# Nanobody variants against a DUF2857 domain-containing protein

The binder, a nanobody, covers a surface of helices and loops on a DUF2857 domain-containing protein from Gammaproteobacteria. The site includes an aspartate-rich loop, two adjacent tyrosines and a polar helix face. All structures and binding outcomes here are computed, not measured.

Target sequence: MATQLTQAGNQLLTELVMEVKSGNLRRCEAFGLTDEEIRLLNNLTIEDLYFLSQSPVSIITCQIHRENLRLLLTRAKEEQRQNIVIERCLTQGASIELLNYYFGLIPSQVSARRRLSGIRIGVGRSQSLNDEQKAELWHRWQQGGEPDLDRDSSLPLMMLCAEKMNISLTTVWNLLQEWSREGLLPVKTEGNAHVK

Starting binder: DVQLVESGGGLVQPGGSLRLSCAASGRTFSTKVMGWFRQAPGKEREFIGAISWKRGSAYYALSEKGRFTISRDNSKNTLYLQMNSLRPEDTAVYYCAARNGVLTTSESYYAYWGQGTLVTVSS

The predicted pose of the binder on its target:
């Protein structure tokens, strides 16, 4: 609105005058003020500033930095997608360790998110699987393409397995980590492209 | 916080090679993955590749297959991008990025970014 922009301009003018009078010309030069304009600012008195602060004339205009706005909106959209995945993981019984591994969340962040989502189960507890369940997870993992556990693409398949087998996400993750340590899962080495 | 500073950019002839460095400082113990992105003039920023510090394994975007190598020196907290057989289309600002999480190609998940270093490939 014109009134808010006029007030912002008056605040900026006052700040620039005080900066100039203290010998700090950085913002004036960044705004493209000439040496003559800076000198005029330096010569303003308090009475001059009061008079100018009552003026309805705006000394600034605003333009939206369109590329920066688009970047911020894209980041917000991607952050929303990540938050949806995190919330689903929490609902499926993801442990703090799992969420730290995939998303870098710390215990306080996990606790806050659990509280906001109303999660009250024994979250993060691993379940014991019998041999038939282990064989089922193995089969589902193979059918899903055996994504590298070091990649974010492994998480959707883990979530699907947990859902289909009605077991916690932490249980799926712990068993897959065990199989990885035993050398039973494929491992991508340095310098590799995606394997399809 | 983690601070990332890229270096090693400059002008290089087509077919040449260049090695970029990214020095990490600050709370670097919280960075599990570091990677490289680039932005050519008029284009969106694109993922080049990333490395997990624990395994030392690297993952690369298919589009630059075989020409670029990412490495990390844990003792110096420095990430490297070795670029070979450079072409004019490799002209871009190259960014180092880091995250405390699993390796991902999506830039939105990287919390820490450098200011970029310009690489120009021209005769």
């Amino acid at each position: 609105m014109a009134t808010q922009l006029t007030q912002a301009g008056n605040q900026l003018l006052t700040e620039l005058v005080m900066e100039v009078k203290s010998g700090n010309l950085r913002r004036c030069e960044a705004f493209g003020l000439t040496d003559e304009e800076i000198r005029l600012l330096n010569n303003l008195t308090i009475e001059d500033l009061y008079f100018l602060s009552q003026s309805p004339v705006s000394i600034i205009t605003c333009q939206i930095h369109r590329e920066n706005l688009r970047l911020l909106l894209t980041r917000a959209k991607e952050e929303q997608r990540q938050n949806i995945v995190i919330e689903r993981c929490l609902t499926q019984g993801a442990s703090i360790e799992l969420l730290n591994y995939y998303f870098g969340l710390i215990p306080s962040q996990v606790s806050a998110r659990r509280r906001l989502s109303g999660i009250r189960i024994g979250v993060g507890r691993s379940q014991s699987l019998n041999d038939e369940q282990k064989a089922e997870l193995w089969h589902r993992w193979q059918q899903g393409g055996e994504p590298d556990l070091d990649r974010d693409s492994s998480l959707p398949l883990m979530m699907l397995c947990a859902e289909k087998m009605n077991i916690s996400l932490t249980t799926v993750w712990n068993l897959l980590q065990e199989w990885s340590r035993e050398g039973l899962l494929p491992v991508k080495t340095e310098g590799n492209a995606h394997v399809k | 916080d983690v601070q990332l500073v890229e270096s090693g950019g400059g002008l290089v002839q087509p077919g040449g090679s260049l090695r970029l460095s990214c020095a990490a400082s600050g709370r670097t113990f919280s960075t599990k993955v570091m990677g490289w992105f680039r932005q050519a003039p008029g284009k969106e920023r694109e993922f080049i590749g990333a490395i997990s510090w624990k395994r030392g394994s690297a993952y690369y975007a298919l589009s630059e297959k075989g020409r670029f190598t990412i490495s990390r020196d844990n003792s110096k907290n420095t990430l490297y991008l070795q670029m070979n057989s450079l072409r004019p289309e490799d002209t871009a600002v190259y960014y180092c990025a880091a995250r405390n999480g699993v390796l991902t190609t999506s830039e939105s998940y990287y919390a820490y970014w450098g200011q970029g270093t310009l690489v120009t490939v021209s005769s």

Numbering is sequential along each chain, with no antibody scheme. At the start, binder R55 in CDR2 forms salt bridges with target D148 and D150. CDR3 lies across target Y101, Y102 and the D150–D152 stretch, and reaches target E78 and Q82. All mutations are in the binder.

## Variant 1: S106T

Following S106T, predicted binding is enhanced. Binder S106 in CDR3 has no stable contact, whereas threonine grazes target E78. The added methyl group may help the loop settle against the helix, though so light a contact explains little. S106T is carried forward.

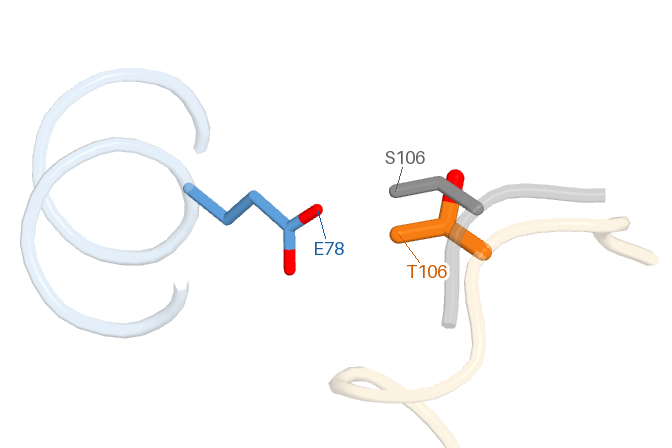
S106T beside target E78, with the old side chain gray, the new one orange and the target blue. In every panel, a dashed line is a polar contact in that particular model; the text goes by what most predictions agree on, which may be fewer bonds.

## Variant 2: Y59F and T105R

Together, Y59F and T105R are predicted to be strongly affinity-reducing. In the running best, binder Y59 in CDR2 hydrogen-bonds to target D148 and rests against R151, while binder T105 brushes target R151 and D152. The variant yields no reliable pose. Losing the hydroxyl or adding positive charge near target R151 could be responsible.

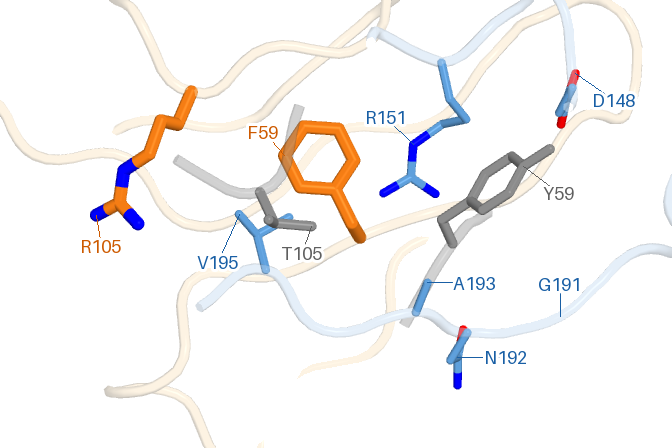
Y59F and T105R with target D148, R151 and G191.

## Variant 3: G101R and Y109E

The complex bearing G101R and Y109E is predicted to be far looser than with the running best, and its geometry is uncertain. Beforehand, binder G101 skims target Y101, Y102 and G104, and binder Y109 leans on target Q82. Arginine may crowd the glycine's space, and glutamate replaces an aromatic surface with charge.

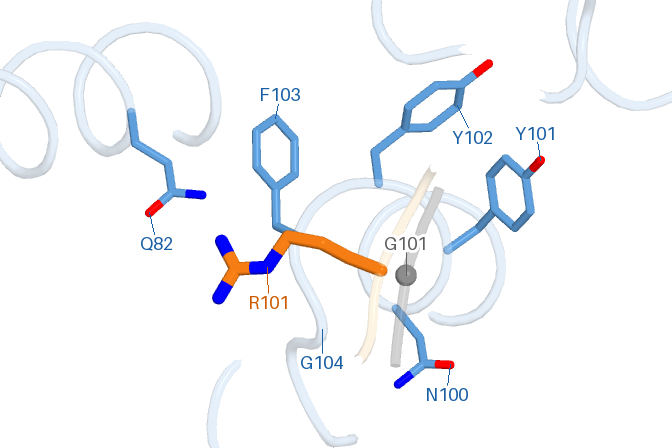
G101R with target Q82 and N100–G104.

## Variant 4: R99Y and S108K

As a result of R99Y and S108K, computed affinity decreases sharply. Binder R99 originally hydrogen-bonds to the backbone of target Y102, and binder S108 sits against target E78. Tyrosine may not reproduce that bond, and lysine may be too long despite its complementary charge. No dependable model of the complex emerges to distinguish these explanations.

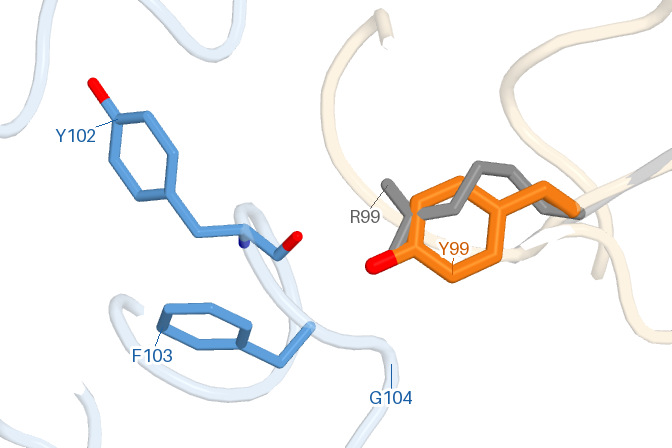
R99Y laid onto the earlier pose, with target Y102, F103 and G104.

## Variant 5: Y59Q and N100Y

Given Y59Q and N100Y, the variant is expected to fall far short of the running best, and it cannot be placed confidently. Glutamine removes the ring that binder Y59 lays against target D148 and R151. Binder N100 pairs backbones with target G104, a bond that tyrosine could keep in principle, although its bulk may distort CDR3.

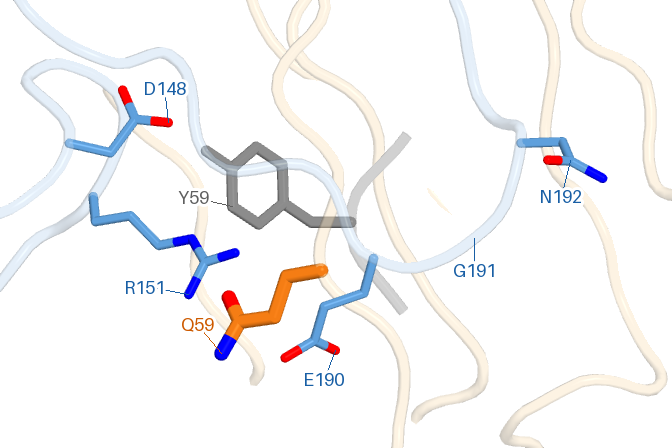
Y59Q with target D148, R151 and E190.

## Variant 6: R99V and V102M

Following R99V and V102M, predicted binding is greatly reduced, with no trustworthy pose. In the running best, binder V102 bonds through its backbone to target Y101 and nestles among Y101, Y102, D150, R151 and D152. Methionine may overfill this niche. Valine at binder position 99 also lacks arginine's side-chain donors for the backbone of target Y102.

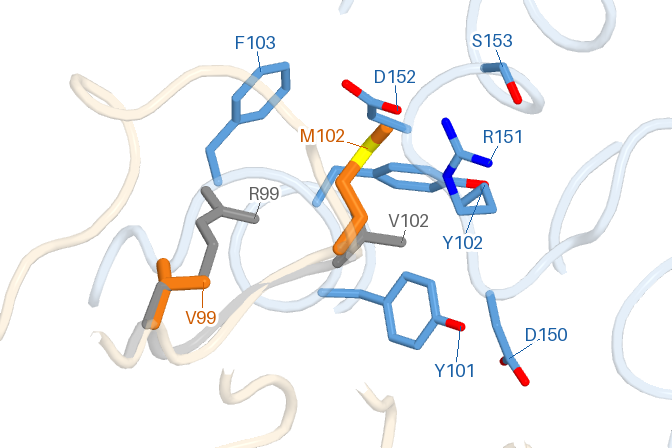
V102M and R99V laid onto the earlier pose, with target Y101–F103 and D150–S153.

## Variant 7: T105D and S108N

The T105D and S108N pair is modelled as affinity-neutral. Binder D105 still brushes target R151 but no longer D152, and binder N108 lies against target E78 as serine does. Framework Y60 gains contact with target A193. Both CDR3 positions appear to tolerate these compact polar replacements. The running best still carries S106T alone.

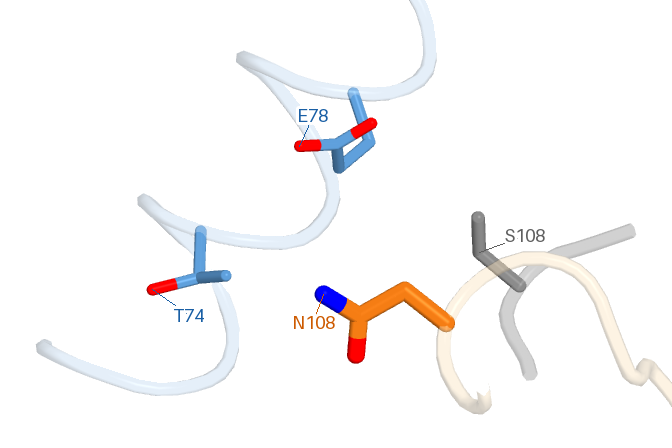
S108N with target T74 and E78.

## Variant 8: V102K and Y109H

With V102K and Y109H, the complex is expected to be much looser, and no clear binding mode is found. Lysine puts a long, charged chain where binder V102 fits between the target's tyrosines and acidic loop, possibly at a desolvation cost. Histidine may also cover target Q82 less well than binder Y109.

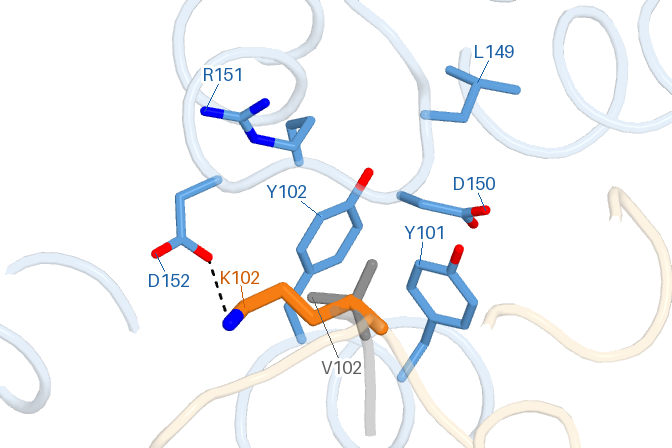
V102K with target Y101, Y102 and L149–D152.

## Variant 9: V102K and S108V

As a result of V102K and S108V, predicted affinity drops steeply, again without a reliable pose. Valine removes the hydroxyl of binder S108 beside target E78. The recurrence of V102K suggests that lysine suits its niche poorly despite the nearby target aspartates, but neither variant isolates it.

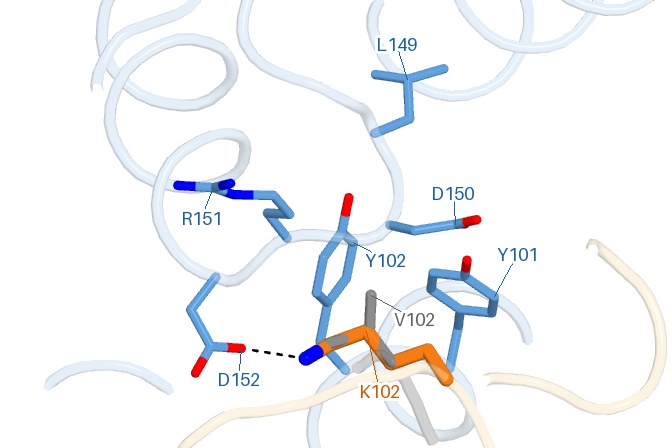
V102K among target Y101, Y102, D150, R151 and D152.

## Variant 10: K54R and A58T

Given K54R and A58T, the variant is expected to surpass the running best by a wide margin. Binder K54 has no lasting contact, but R54 lies against target Y101 and hydrogen-bonds to its backbone. Binder A58 only grazes target E190, whereas T58 packs there and bonds to the backbone of target T189.

Elsewhere in CDR2, binder S52 gains a hydrogen bond to target D150, and binder R55 gains one to target S180. Arginine's broad guanidinium group and threonine's hydroxyl may together seat the whole loop better. Both mutations are carried forward.

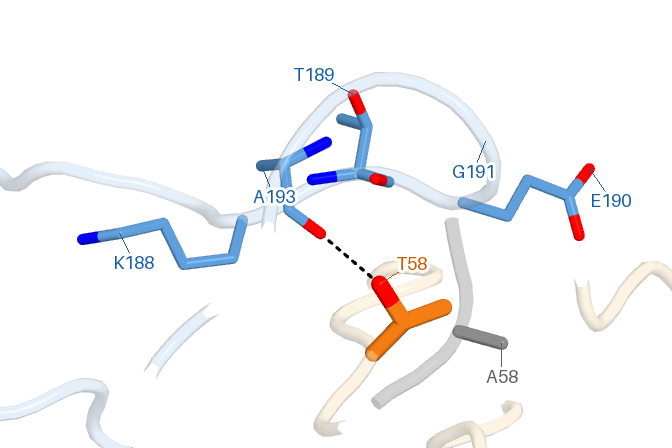
A58T with target K188–G191 and A193.

## Variant 11: T58D and L103I

Following T58D and L103I, modelled binding is enhanced. Binder D58 pairs backbones with target K188, rests on T189 and hydrogen-bonds to the E190 backbone, replacing threonine's bond to T189. Framework Y60 now contacts target E190.

In CDR3, I103 keeps leucine's backbone bonds to target D150 and D152 and its packing against R151, but loses packing against D150. Closer engagement of the target's K188–E190 loop may explain the gain, though the two mutations are not separated. Both join the running best.

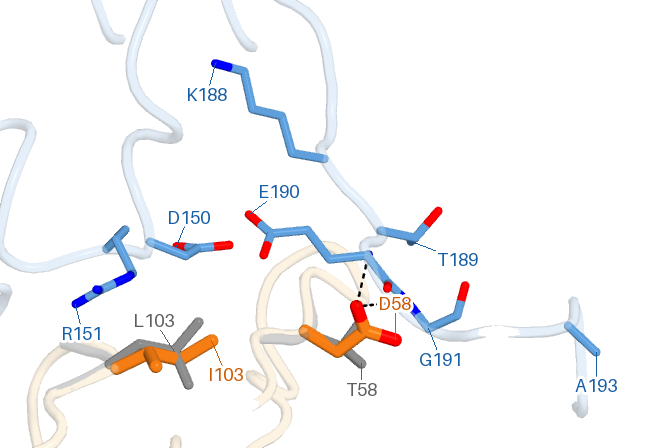
T58D and L103I with target D150, R151 and K188–E190.

## Variant 12: S52G and R54Y

The combination of S52G and R54Y is computed to be strongly affinity-reducing. Glycine loses serine's hydrogen bond to target D150. Binder Y54 stays against target Y101 and adds contacts with D150, Q177 and S180, but lacks arginine's bond to the Y101 backbone. The pose shifts, and binder D58 loses its bonds to target K188 and E190. The new contacts apparently cannot offset these losses.

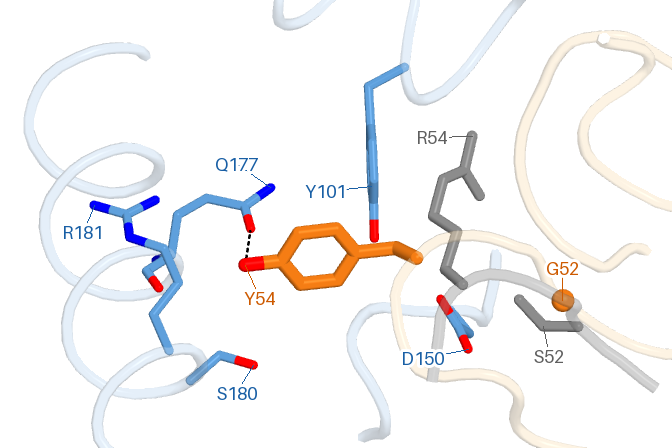
R54Y and S52G with target Y101, D150, Q177 and S180.

## Variant 13: S52K and R55H

The complex bearing S52K and R55H is predicted to be far looser. Binder K52 forms a salt bridge with target D150, but binder H55 has no stable contact, giving up arginine's bridges to target D148 and D150. The binder shifts, gaining contacts that include a bridge from its E44 to target R75, while its R54 leaves target Y101. A relocated positive charge seems a poor substitute for the original network.

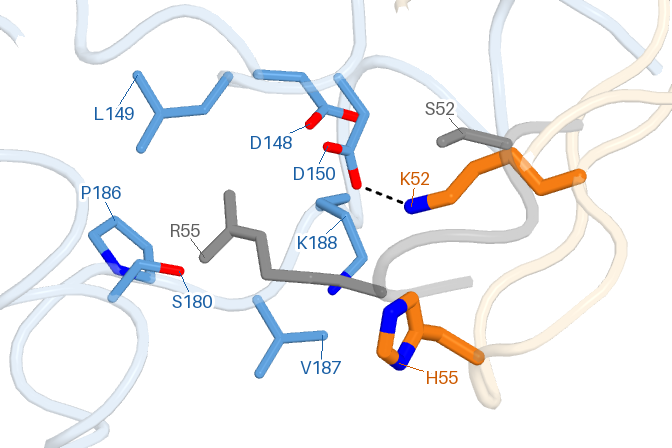
R55H and S52K with target D148, D150, S180 and V187.

## Variant 14: G101D

As a result of G101D, computed affinity decreases greatly, and the pose becomes unreliable. Binder G101 lies lightly along target N100–G104. This single mutation shows that a position with faint contacts can matter. As with the earlier arginine, a side chain may lack room here or disfavor a backbone shape that glycine allows.

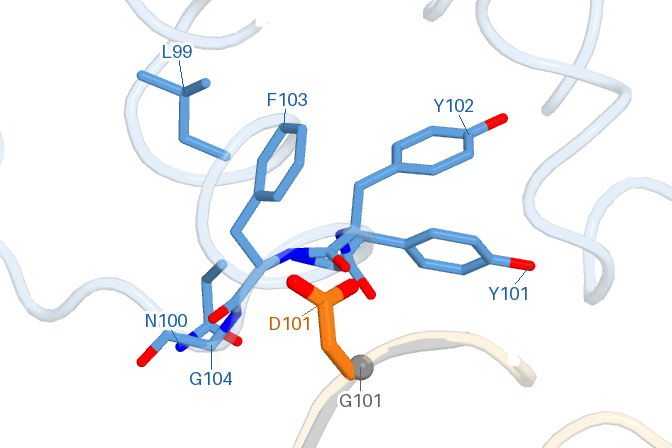
G101D laid onto the earlier pose, with target L99–G104.

## Variant 15: S57T and Y109E

Given S57T and Y109E, the variant is expected to trail far behind the running best, with no convincing placement. Beforehand, binder S57 hydrogen-bonds to target D148 and D150, and binder Y109 covers target E78 and Q82 while bonding to the E78 backbone. Threonine's methyl may crowd the aspartates, or glutamate may repel target E78.

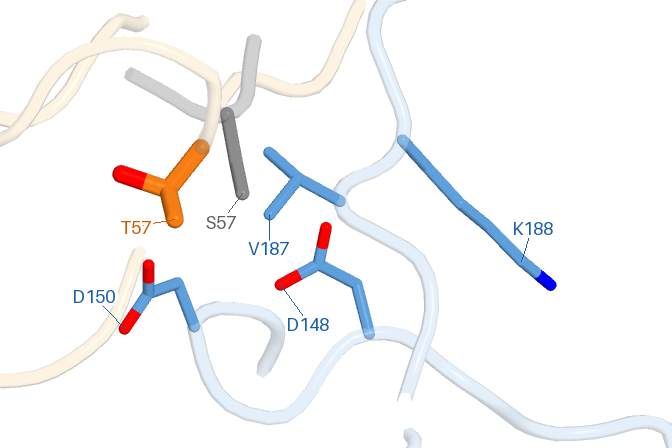
S57T laid onto the earlier pose, with target D148, D150, V187 and K188.

## Variant 16: I51R

Following I51R, predicted binding is essentially unaltered. Neither residue at this CDR2 position holds a contact with the target, which may explain the tolerance. Binder R55 adds packing against target L149 without evident benefit, and I51R is not kept.

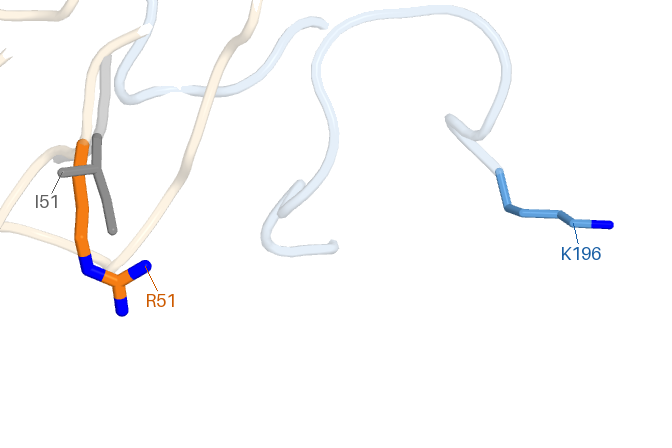
I51R with target K196.

## Variant 17: R54M and R99Q

Together, R54M and R99Q are predicted to be strongly affinity-reducing, leaving the pose unresolved. Methionine's side chain cannot donate a hydrogen bond to the backbone of target Y101 as binder R54 can. Binder R99 only skims target Q82, Y102 and F103 in the running best, but its replacement may contribute too.

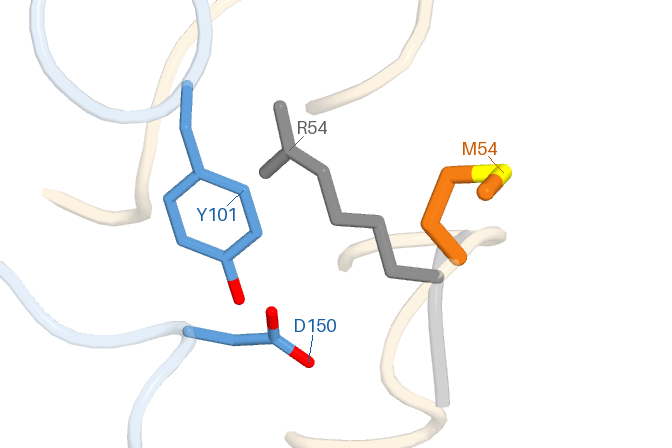
R54M laid onto the earlier pose, with target Y101 and D150.

## The overall best design

Variant 11 is the overall best, carrying K54R, A58D, L103I and S106T relative to the start. It is predicted to bind far better than the starting binder, with a confidently modelled interface.

Final binder: DVQLVESGGGLVQPGGSLRLSCAASGRTFSTKVMGWFRQAPGKEREFIGAISWRRGSDYYALSEKGRFTISRDNSKNTLYLQMNSLRPEDTAVYYCAARNGVITTTESYYAYWGQGTLVTVSS

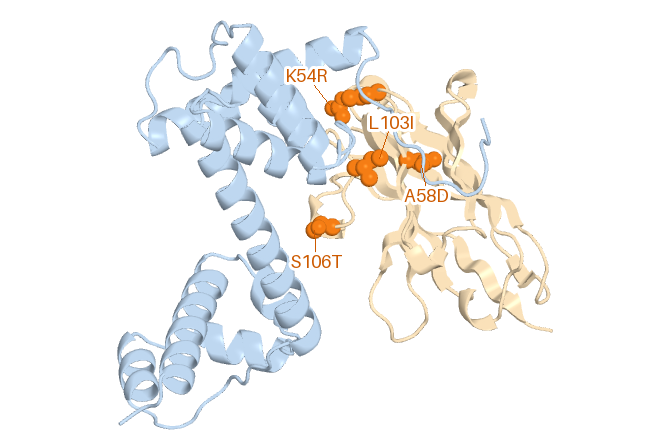
The final complex, with the target pale blue, the binder pale orange and the side chains changed from the start as orange spheres.

## What this target wants

The predictions favor a binder that engages the target's D148–D152 loop with both CDR2 and CDR3. In CDR2, this means small hydroxyl donors at 52 and 57 and arginine at 55 for the aspartates. Arginine at 54 reaches target Y101, and aspartate at 58 lies along target K188–E190.

In CDR3, they favor glycine at 101, compact valine at 102 and a branched aliphatic residue at 103, with backbone hydrogen bonds from 100 and 103. Binder T104 bonds to target D152, while threonine at 106, a small polar residue at 108 and tyrosine at 109 meet the helix around target E78.

The predictions argue against adding a side chain at binder position 101, lengthening 102, making 109 acidic, or giving up binder R54, R55, Y59 or R99. Apart from position 101, these cautions rest on paired mutations, so the share of each remains uncertain.